A tryptophan set in a loop is the most distinctive residue of this site on the YbjN domain-containing protein from Cellulomonas. Around it are nonpolar loop and helix residues, with an arginine and several acidic side chains further along the surface. The binder was a nanobody, numbered here sequentially along its chain. Nothing was measured in the lab: the structures were predicted, and each effect was judged by how the model rated the interface.

Target sequence: MPPDTIPTDEVPMSTDAPEHELHPFAMSRVGARLDEHGDAYQVDGEGNLIGQWDAHLFRFFSLGNDGEVLQIRGRWARELPRSEFGAVLFAANGWADNVIWPKIYVRVEDDIVRVYTEHSVDYTHGVTDAQLDLHIRCGLGASLGFFQALDEQYPADE

Starting nanobody: QVKLEESGGGLVQAGGSLRLSCAASGSISRIFGMGWFRQAPGKEREFVADIFPGGKRTYYADSVKGRFTIYRDNYKNTVYLQMNSLKPEDTAVYYCNALVSGNPGEYWGQGTQVTVSS

Backbone model:
Amino acid sequence: MPPDTIPTDEVPMSTDAPEHELHPFAMSRVGARLDEHGDAYQVDGEGNLIGQWDAHLFRFFSLGNDGEVLQIRGRWARELPRSEFGAVLFAANGWADNVIWPKIYVRVEDDIVRVYTEHSVDYTHGVTDAQLDLHIRCGLGASLGFFQALDEQYPADE
Amino acid sequence: QVKLEESGGGLVQAGGSLRLSCAASGSISRIFGMGWFRQAPGKEREFVADIFPGGKRTYYADSVKGRFTIYRDNYKNTVYLQMNSLKPEDTAVYYCNALVSGNPGEYWGQGTQVTVSS
């Protein structure tokens, strides 16, 4: 993980350590990073990773024609009645207007309001382990920050 | 502006303990990650520990697992690093790190020196 720099210059130090070498993306590498961090997850029949962070469901997808796009998709744990759609959409838009991550969308599915986040990165040209760690941290962290704000606005056990 | 202020560094004998603190101030809404990194002389800055928002998930570098504990005050934007069983190899400048989405960027403190003598 390159912790000490804003990525402003071509700093050559990234070429010396194994975690700074570019390798092709594969979901097995995401699994390895999660394993190293002690995170629990399951693998589905299509090779996607599924887990929970603070009760919120997260799925990790390998998308694109060659599986080159990582998408981390979160689903807020609360499910609200359809009547709350406008209020939830307003809150989500307000958050999204003030941050660069995550992508946010609100859906009504079978009269249930659900809130989703996505963090997607194109690895057509490879990714280092350090970059992959950071992107996973950002995808999970940004989503969890938003979901925490929603939990505060819509407390579960009122 | 987010500002990170570390404290708690110092000189300690091997086997001893220190607790580092990092207080975030300024425009502190939308902090979605806080953690600690360290940099020994002549080495690259390396990850030590972090803690995610909304939950109690913590992550540690292998070199510190079982000896260091990261935690936060639920009512403050303050993160702590309890460092036990310190070794000379833990000697480094320790930096607090925060990831912020509302005022986007990765933010760093100025660092606090930890020196472990044998």

The starting nanobody had no reliable predicted binding mode.

## Design 1: S101Y

S101Y, in CDR3, ranked lower than the start. Tyrosine offers far more surface than serine, but the model could not place the nanobody confidently with either, so there were no contacts to explain the drop. The start remained the best design so far.

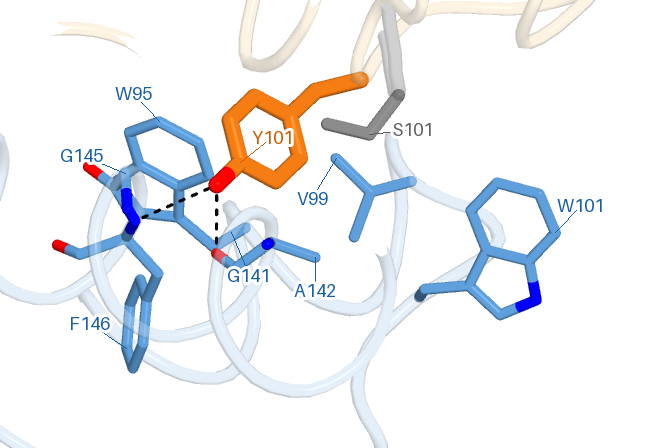
S101Y near the target's Trp95, Val99 and Trp101, with the old side chain in gray, the new one in orange and target residues in blue. Dashes in these pictures mark polar contacts in a single prediction; the text counts only contacts that most of the models share.

## Design 2: G54S, V100H, S101Y

Combining G54S in CDR2 with V100H and S101Y in CDR3 ranked higher, and all three were carried forward. A defined pose appeared. The binder's Tyr101 lay against the target's Trp95, Val99 and Ala142, hydrogen-bonded to the backbone of Ala142 and Phe146, and paired its own backbone with that of Ile100. That suits tyrosine, a nonpolar ring with a polar tip.

The binder's His100 only grazed the target's Trp101, as Ser54 did the target's Asp54 and Gln148. Since S101Y alone had ranked lower, it apparently needed one or both companions.

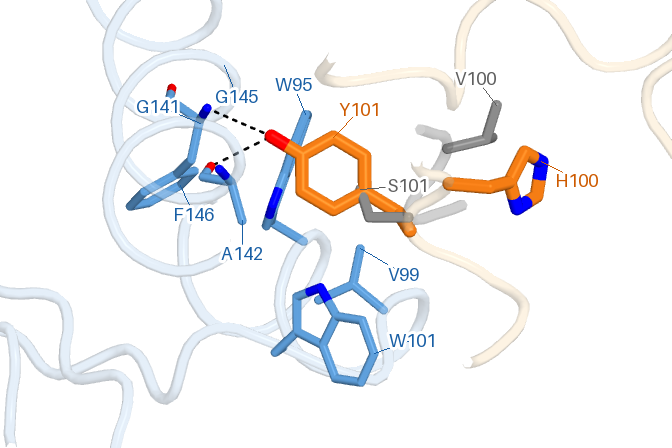
S101Y and V100H with the target's Trp95, Val99, Trp101, Ala142 and Phe146.

## Design 3: F32H, Y101Q, G102L

F32H in CDR1, with Y101Q and G102L in CDR3, ranked lower than design 2. The binder's Phe32 had covered the target's Trp101, Cys138, Gly141 and Ala142, while Gly102 had just brushed Ile100. The new pose was uncertain. Putting more polar residues in place of both Phe32 and Tyr101 plausibly suited this nonpolar patch poorly, though the effects could not be separated.

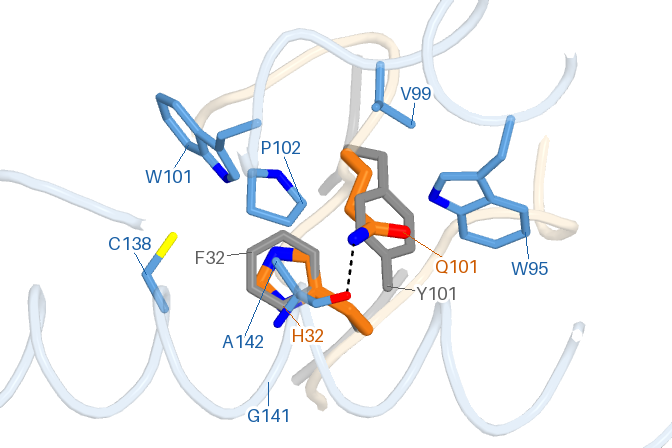
Y101Q and F32H beside the target's Trp95, Trp101, Cys138 and Ala142.

## Design 4: D50N, Y101L, G102Y

With D50N in CDR2 and Y101L and G102Y in CDR3, the design ranked far lower and could not be docked reliably. The binder's Asp50 had formed a salt bridge with the target's Arg137, which neutral asparagine cannot do. Leucine kept position 101 nonpolar but lacked the ring and hydroxyl, and position 102 gained considerable bulk. Any of these could have contributed.

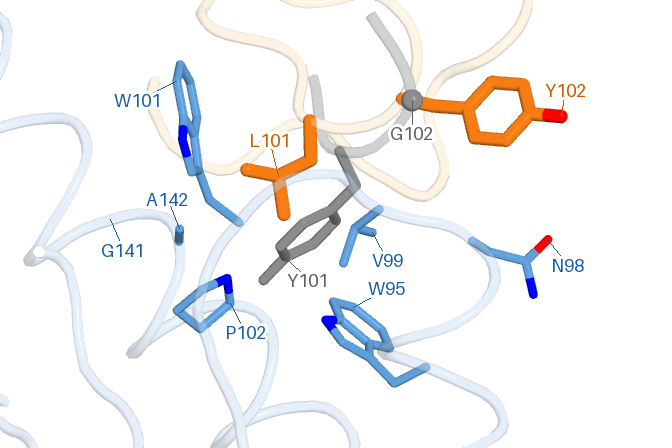
Y101L and G102Y near the target's Trp95, Asn98, Val99 and Trp101.

## Design 5: P53S, Y101F, G102E

P53S in CDR2, together with Y101F and G102E, also ranked far lower, with no dependable pose. The binder's Pro53 had rested on the target's Gly145. Phenylalanine preserved the ring at 101 but had no hydroxyl to offer the target's backbone. That hinted at a role for the hydroxyl, although losing a rigid proline or adding a charge could equally have mattered.

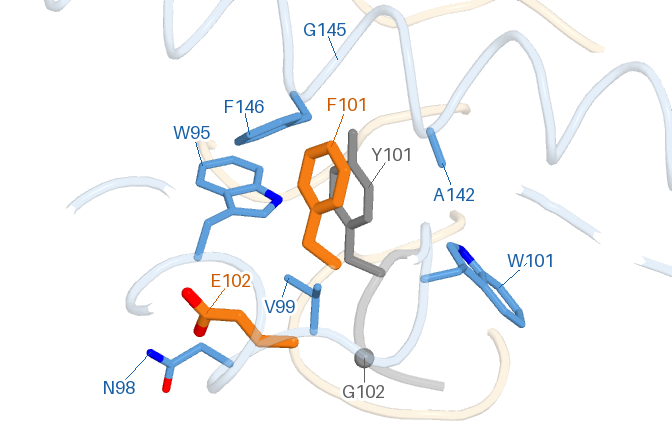
Y101F and G102E with the target's Trp95, Asn98, Ala142 and Phe146.

## Design 6: R30G, S54P, Y101G

R30G in CDR1, S54P in CDR2 and Y101G in CDR3 sent the ranking far lower. The binder's Arg30 had hydrogen-bonded to the backbone of the target's Asn98. The glycines removed that side chain and the tyrosine ring, while proline constrained a lightly contacting loop position. No convincing pose remained, and no one mutation could be blamed.

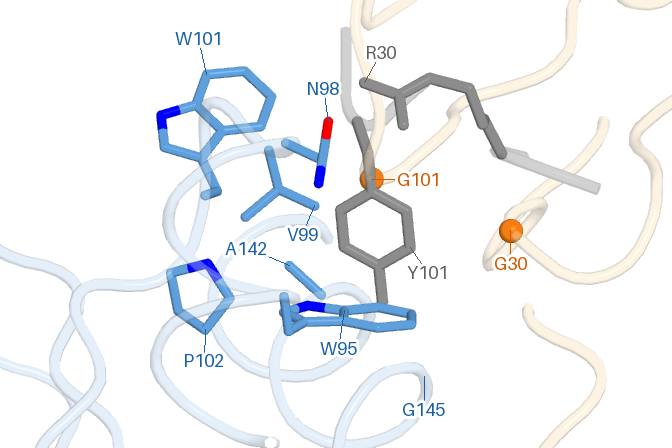
Y101G and R30G beside the target's Trp95, Asn98, Val99 and Trp101.

## Design 7: F32W

F32W alone ranked far lower than design 2, and the pose became unreliable. Phenylalanine had fitted between the target's Trp101 and the helix carrying Cys138, Gly141 and Ala142. Tryptophan is aromatic too, so its larger size or different shape was the likely problem.

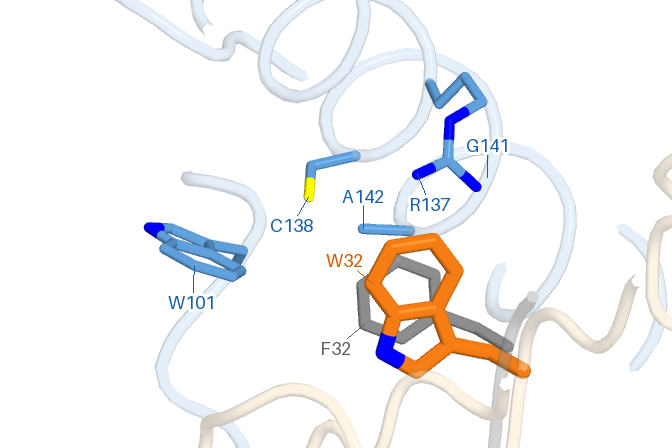
F32W among the target's Trp101, Cys138, Gly141 and Ala142.

## Design 8: G33E

The CDR1 mutation G33E ranked far lower. The binder's Gly33 had been in marginal contact with the target's Arg137, so a glutamate might have looked like a natural partner. Instead, the model no longer settled on a pose. The position may have lacked room for a side chain, or needed glycine's backbone freedom.

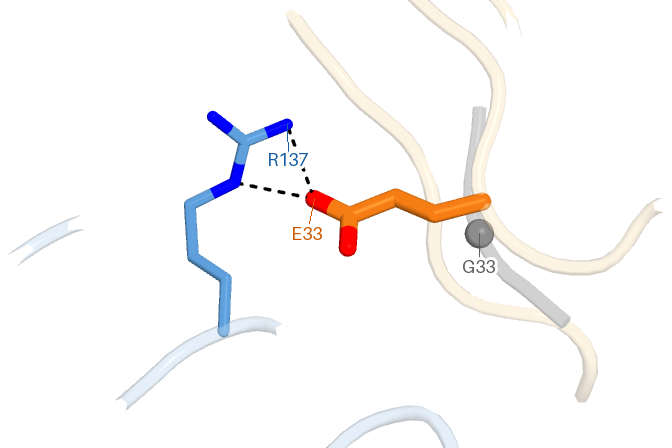
G33E next to the target's Arg137.

## Design 9: M34Q, G55S, G102N

M34Q in CDR1, G55S in CDR2 and G102N in CDR3 ranked higher, making this the best design so far. Where glycine had skimmed the target's Ile100, the binder's Asn102 used its amide to hydrogen-bond to the backbone of Asn98. Ser55 gained a light touch on the target's Asp54 and Leu144, and Gln34 lost methionine's faint contact with Arg137.

The pose also shifted. The binder's Phe47 moved onto Arg137 as Asn97 and Leu99 left it, and Ser54 bonded to the backbone of the target's Gly145. The credit belonged to the whole set.

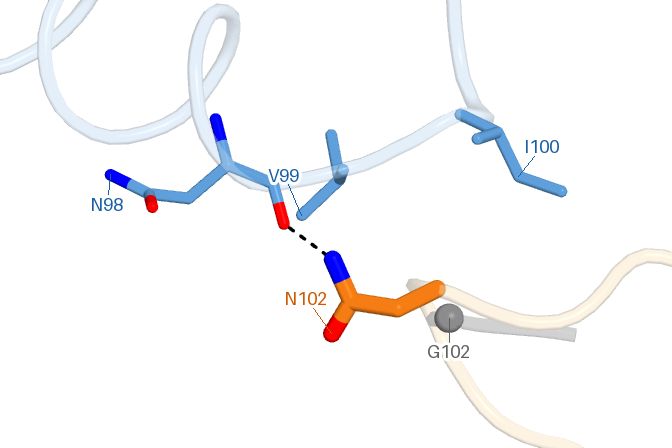
G102N with the target's Asn98, Val99 and Ile100.

## Design 10: F32R

F32R ranked lower than design 9. In place of phenylalanine's packing on the target's Trp101 and neighboring helix, the arginine formed a salt bridge with the target's Glu46 in a different pose. A charged side chain probably could not serve the nonpolar patch, and the new ion pair did not compensate.

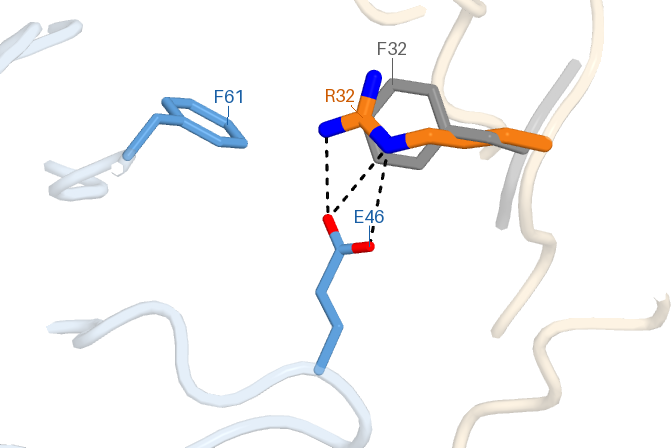
F32R with the target's Glu46 and Phe61, the old binder laid onto the new pose.

## Design 11: S55I, N103Q, E106G

S55I in CDR2, with N103Q and E106G in CDR3, ranked about level with design 9, which was retained. The binder's Ile55 packed against the target's Leu144 more fully than serine had. Gln103 stayed at the fringe of Ile100 and Trp101, and Gly106 gave up glutamate's slight contact with Leu134. As the pose shifted, the binder's Phe37 reached the target's Ala130 and Leu134, but Ser54 lost its contacts with Gly145 and Gln148. Gains and losses may have canceled.

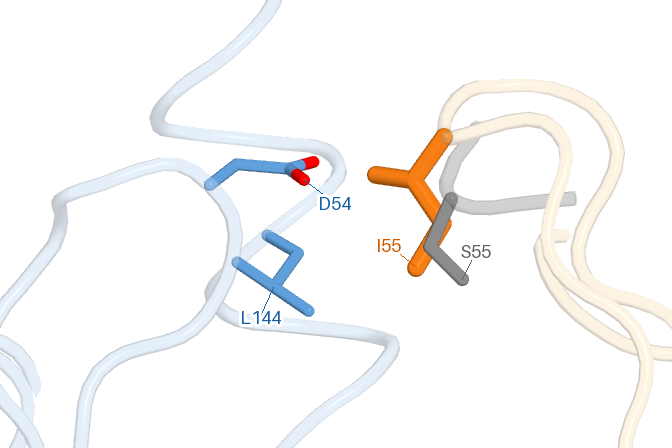
S55I beside the target's Asp54 and Leu144.

## Design 12: R57G

On its own, R57G in CDR2 ranked lower. The binder's Arg57 had formed a salt bridge with the target's Asp39 and lain against Trp53, making use of both its charge and its long chain. Glycine did neither. The pose shifted, and the binder's His100 and Tyr101 lost contacts with the target's Trp101, suggesting that this arginine helped hold the wider interface in place.

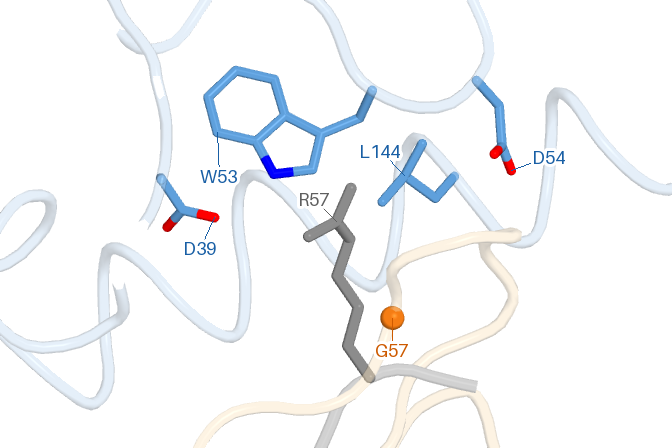
R57G with the target's Asp39, Trp53 and Asp54.

## Design 13: E106M

The single CDR3 mutation E106M ranked higher and became the best design so far. Glutamate had only grazed the target's Leu134, whereas methionine packed against it. A flexible, nonpolar side chain was probably the better neighbor for leucine. The gain came even though the binder's Phe32 lost contact with the target's Cys138, and Pro104 with Trp101.

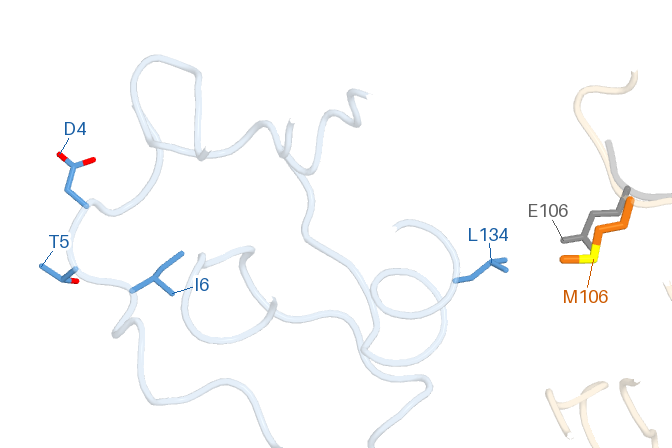
E106M near the target's Leu134, Asp4, Thr5 and Ile6.

## Design 14: S29D, R57S, M106E

S29D in CDR1, R57S and the reversion M106E ranked far lower than design 13. The binder's Arg57 had by then been pairing with both Asp39 and Asp54 of the target while resting on Trp53. Serine managed only a hydrogen bond to Asp54. Position 29 made no lasting contact either way.

In the shifted pose, the binder's Glu106 packed on Leu134 and formed a salt bridge with Arg137, but Phe47 and Asp50 no longer packed on that arginine. Losing Arg57 and Met106, each favored in a single-mutation comparison, was the likeliest cause.

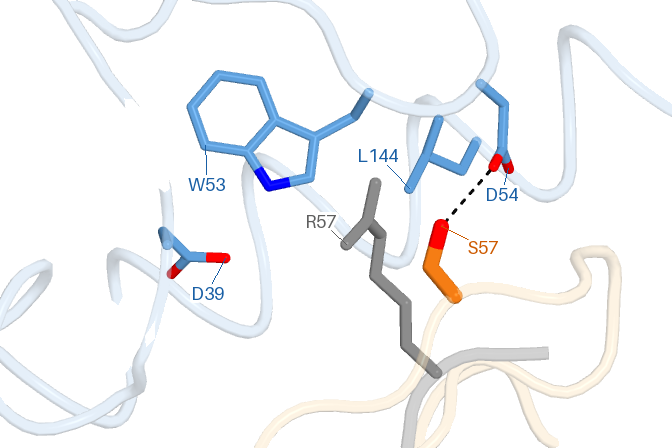
R57S with the target's Asp39, Trp53 and Asp54.

## Design 15: I31V, G33A, M106E

I31V and G33A in CDR1, again with M106E, ranked lower. The binder's position 31 stayed off the interface, while Ala33 packed on the target's Arg137, which glycine had not steadily touched. Glu106 again reached Leu134 and paired with Arg137. However, the pose moved and the binder's Phe47 and Tyr59 came off the arginine, so the new contacts may have displaced more useful ones.

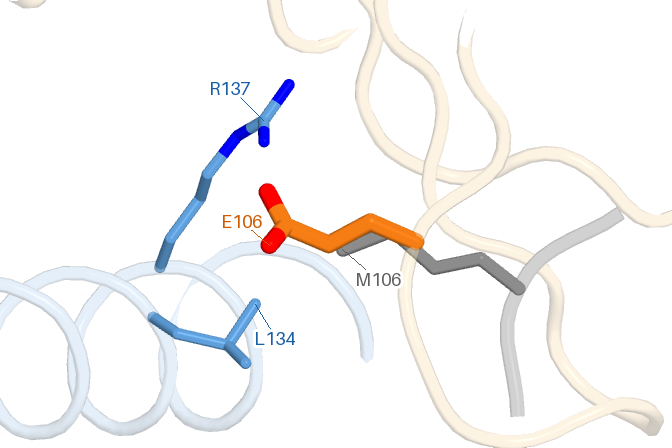
M106E with the target's Leu134 and Arg137.

## Design 16: G33A

G33A by itself ranked far lower than design 13. The added methyl group only just reached the target's Arg137, yet the binder's Phe47 lost its packing there. The bond from the binder's Ser54 to Gly145 and the salt bridge from its Lys65 to Glu36 also went, although Phe52 gained contacts with the target's Leu140 and Leu144. As with G33E, glycine's small size or flexibility seemed important. The contacts did not explain why the drop was milder in design 15.

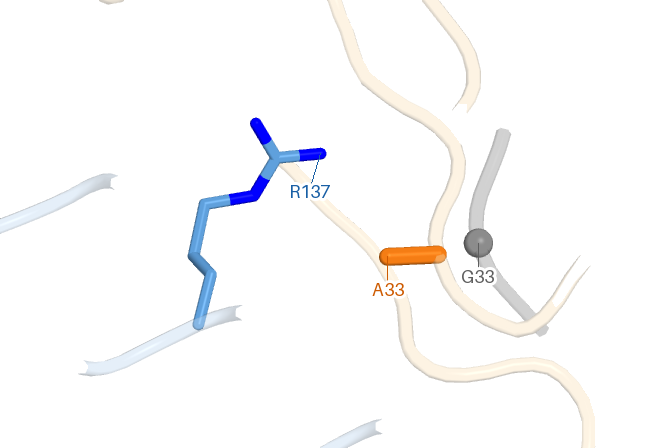
G33A next to the target's Arg137.

## Design 17: I28T, K56D, M106E

I28T in CDR1, K56D in CDR2 and M106E together ranked lower. Binder positions 28 and 56 had no consistent target contact before or after. The visible change was at 106, where methionine's packing on the target's Leu134 dwindled to a glancing contact. That agreed with design 13, though indirect effects of the other mutations remained possible.

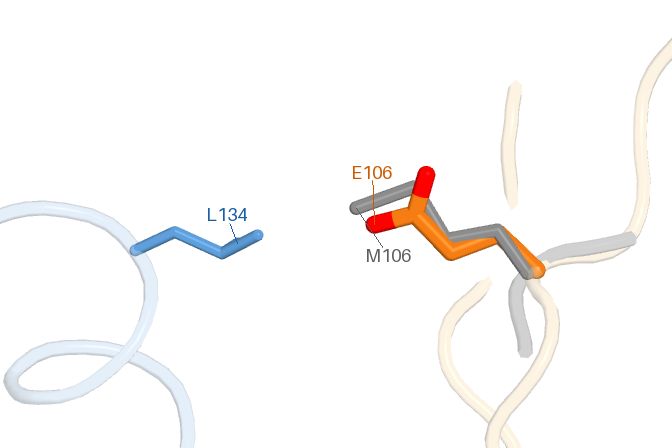
M106E beside the target's Leu134.

## Design 18: R30K, D50N, R57Y

R30K in CDR1, with D50N and R57Y in CDR2, ranked lower than design 13. The binder's Lys30 hydrogen-bonded to the backbone of the target's Asn98, which Arg30 had been touching only lightly. Tyr57 packed on the target's Trp53, Asp54 and Leu144 and hydrogen-bonded to Asp54, and Asn50 still lay against Arg137. But the salt bridges from binder positions 50 and 57 were gone, as was that from Lys65 to the target's Glu36. Neutral contacts apparently did not make up for the charge pairs.

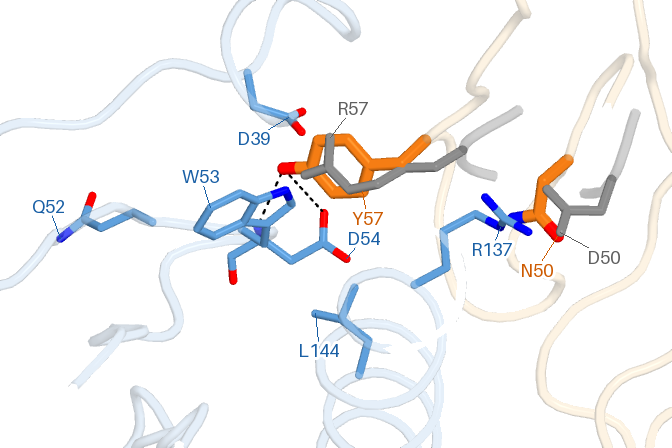
R57Y and D50N with the target's Asp39, Trp53, Asp54, Arg137 and Leu144.

## What this target wants

Design 13 was the best overall, ranking far higher than the start with a confidently predicted interface. It carried M34Q, G54S, G55S, V100H, S101Y, G102N and E106M.

Final nanobody: QVKLEESGGGLVQAGGSLRLSCAASGSISRIFGQGWFRQAPGKEREFVADIFPSSKRTYYADSVKGRFTIYRDNYKNTVYLQMNSLKPEDTAVYYCNALHYNNPGMYWGQGTQVTVSS

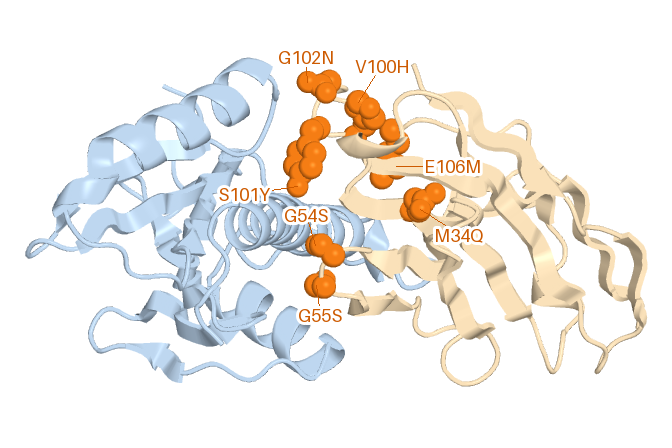
The whole final complex, with the target in pale blue, the binder in pale orange and the side chains that differ from the start as orange spheres.

The predictions favored aromatic rings on the nonpolar patch around the target's Trp101 and Ala142: phenylalanine at binder position 32, and tyrosine at 101, where it also bonded to the target's backbone. The tyrosine helped only in combination and was never replaced alone. Polar binder residues Ser54, His100 and Asn102 added hydrogen bonds, though none was tested separately. Methionine was preferred to glutamate at 106, facing the target's Leu134.

On the charged side, the predictions favored arginine at binder position 57, against the target's Asp39, Asp54 and Trp53. The target's Arg137 was met by the binder's Phe47, Phe52, Tyr59 and Asp50, with the evidence for that aspartate coming only from combined mutations.

The changes to avoid, by these predictions, were a larger or charged residue at binder position 32, a side chain in place of Gly33, and loss of the charge at 57. A new salt bridge or extra packing was not enough when it came at the expense of these contacts.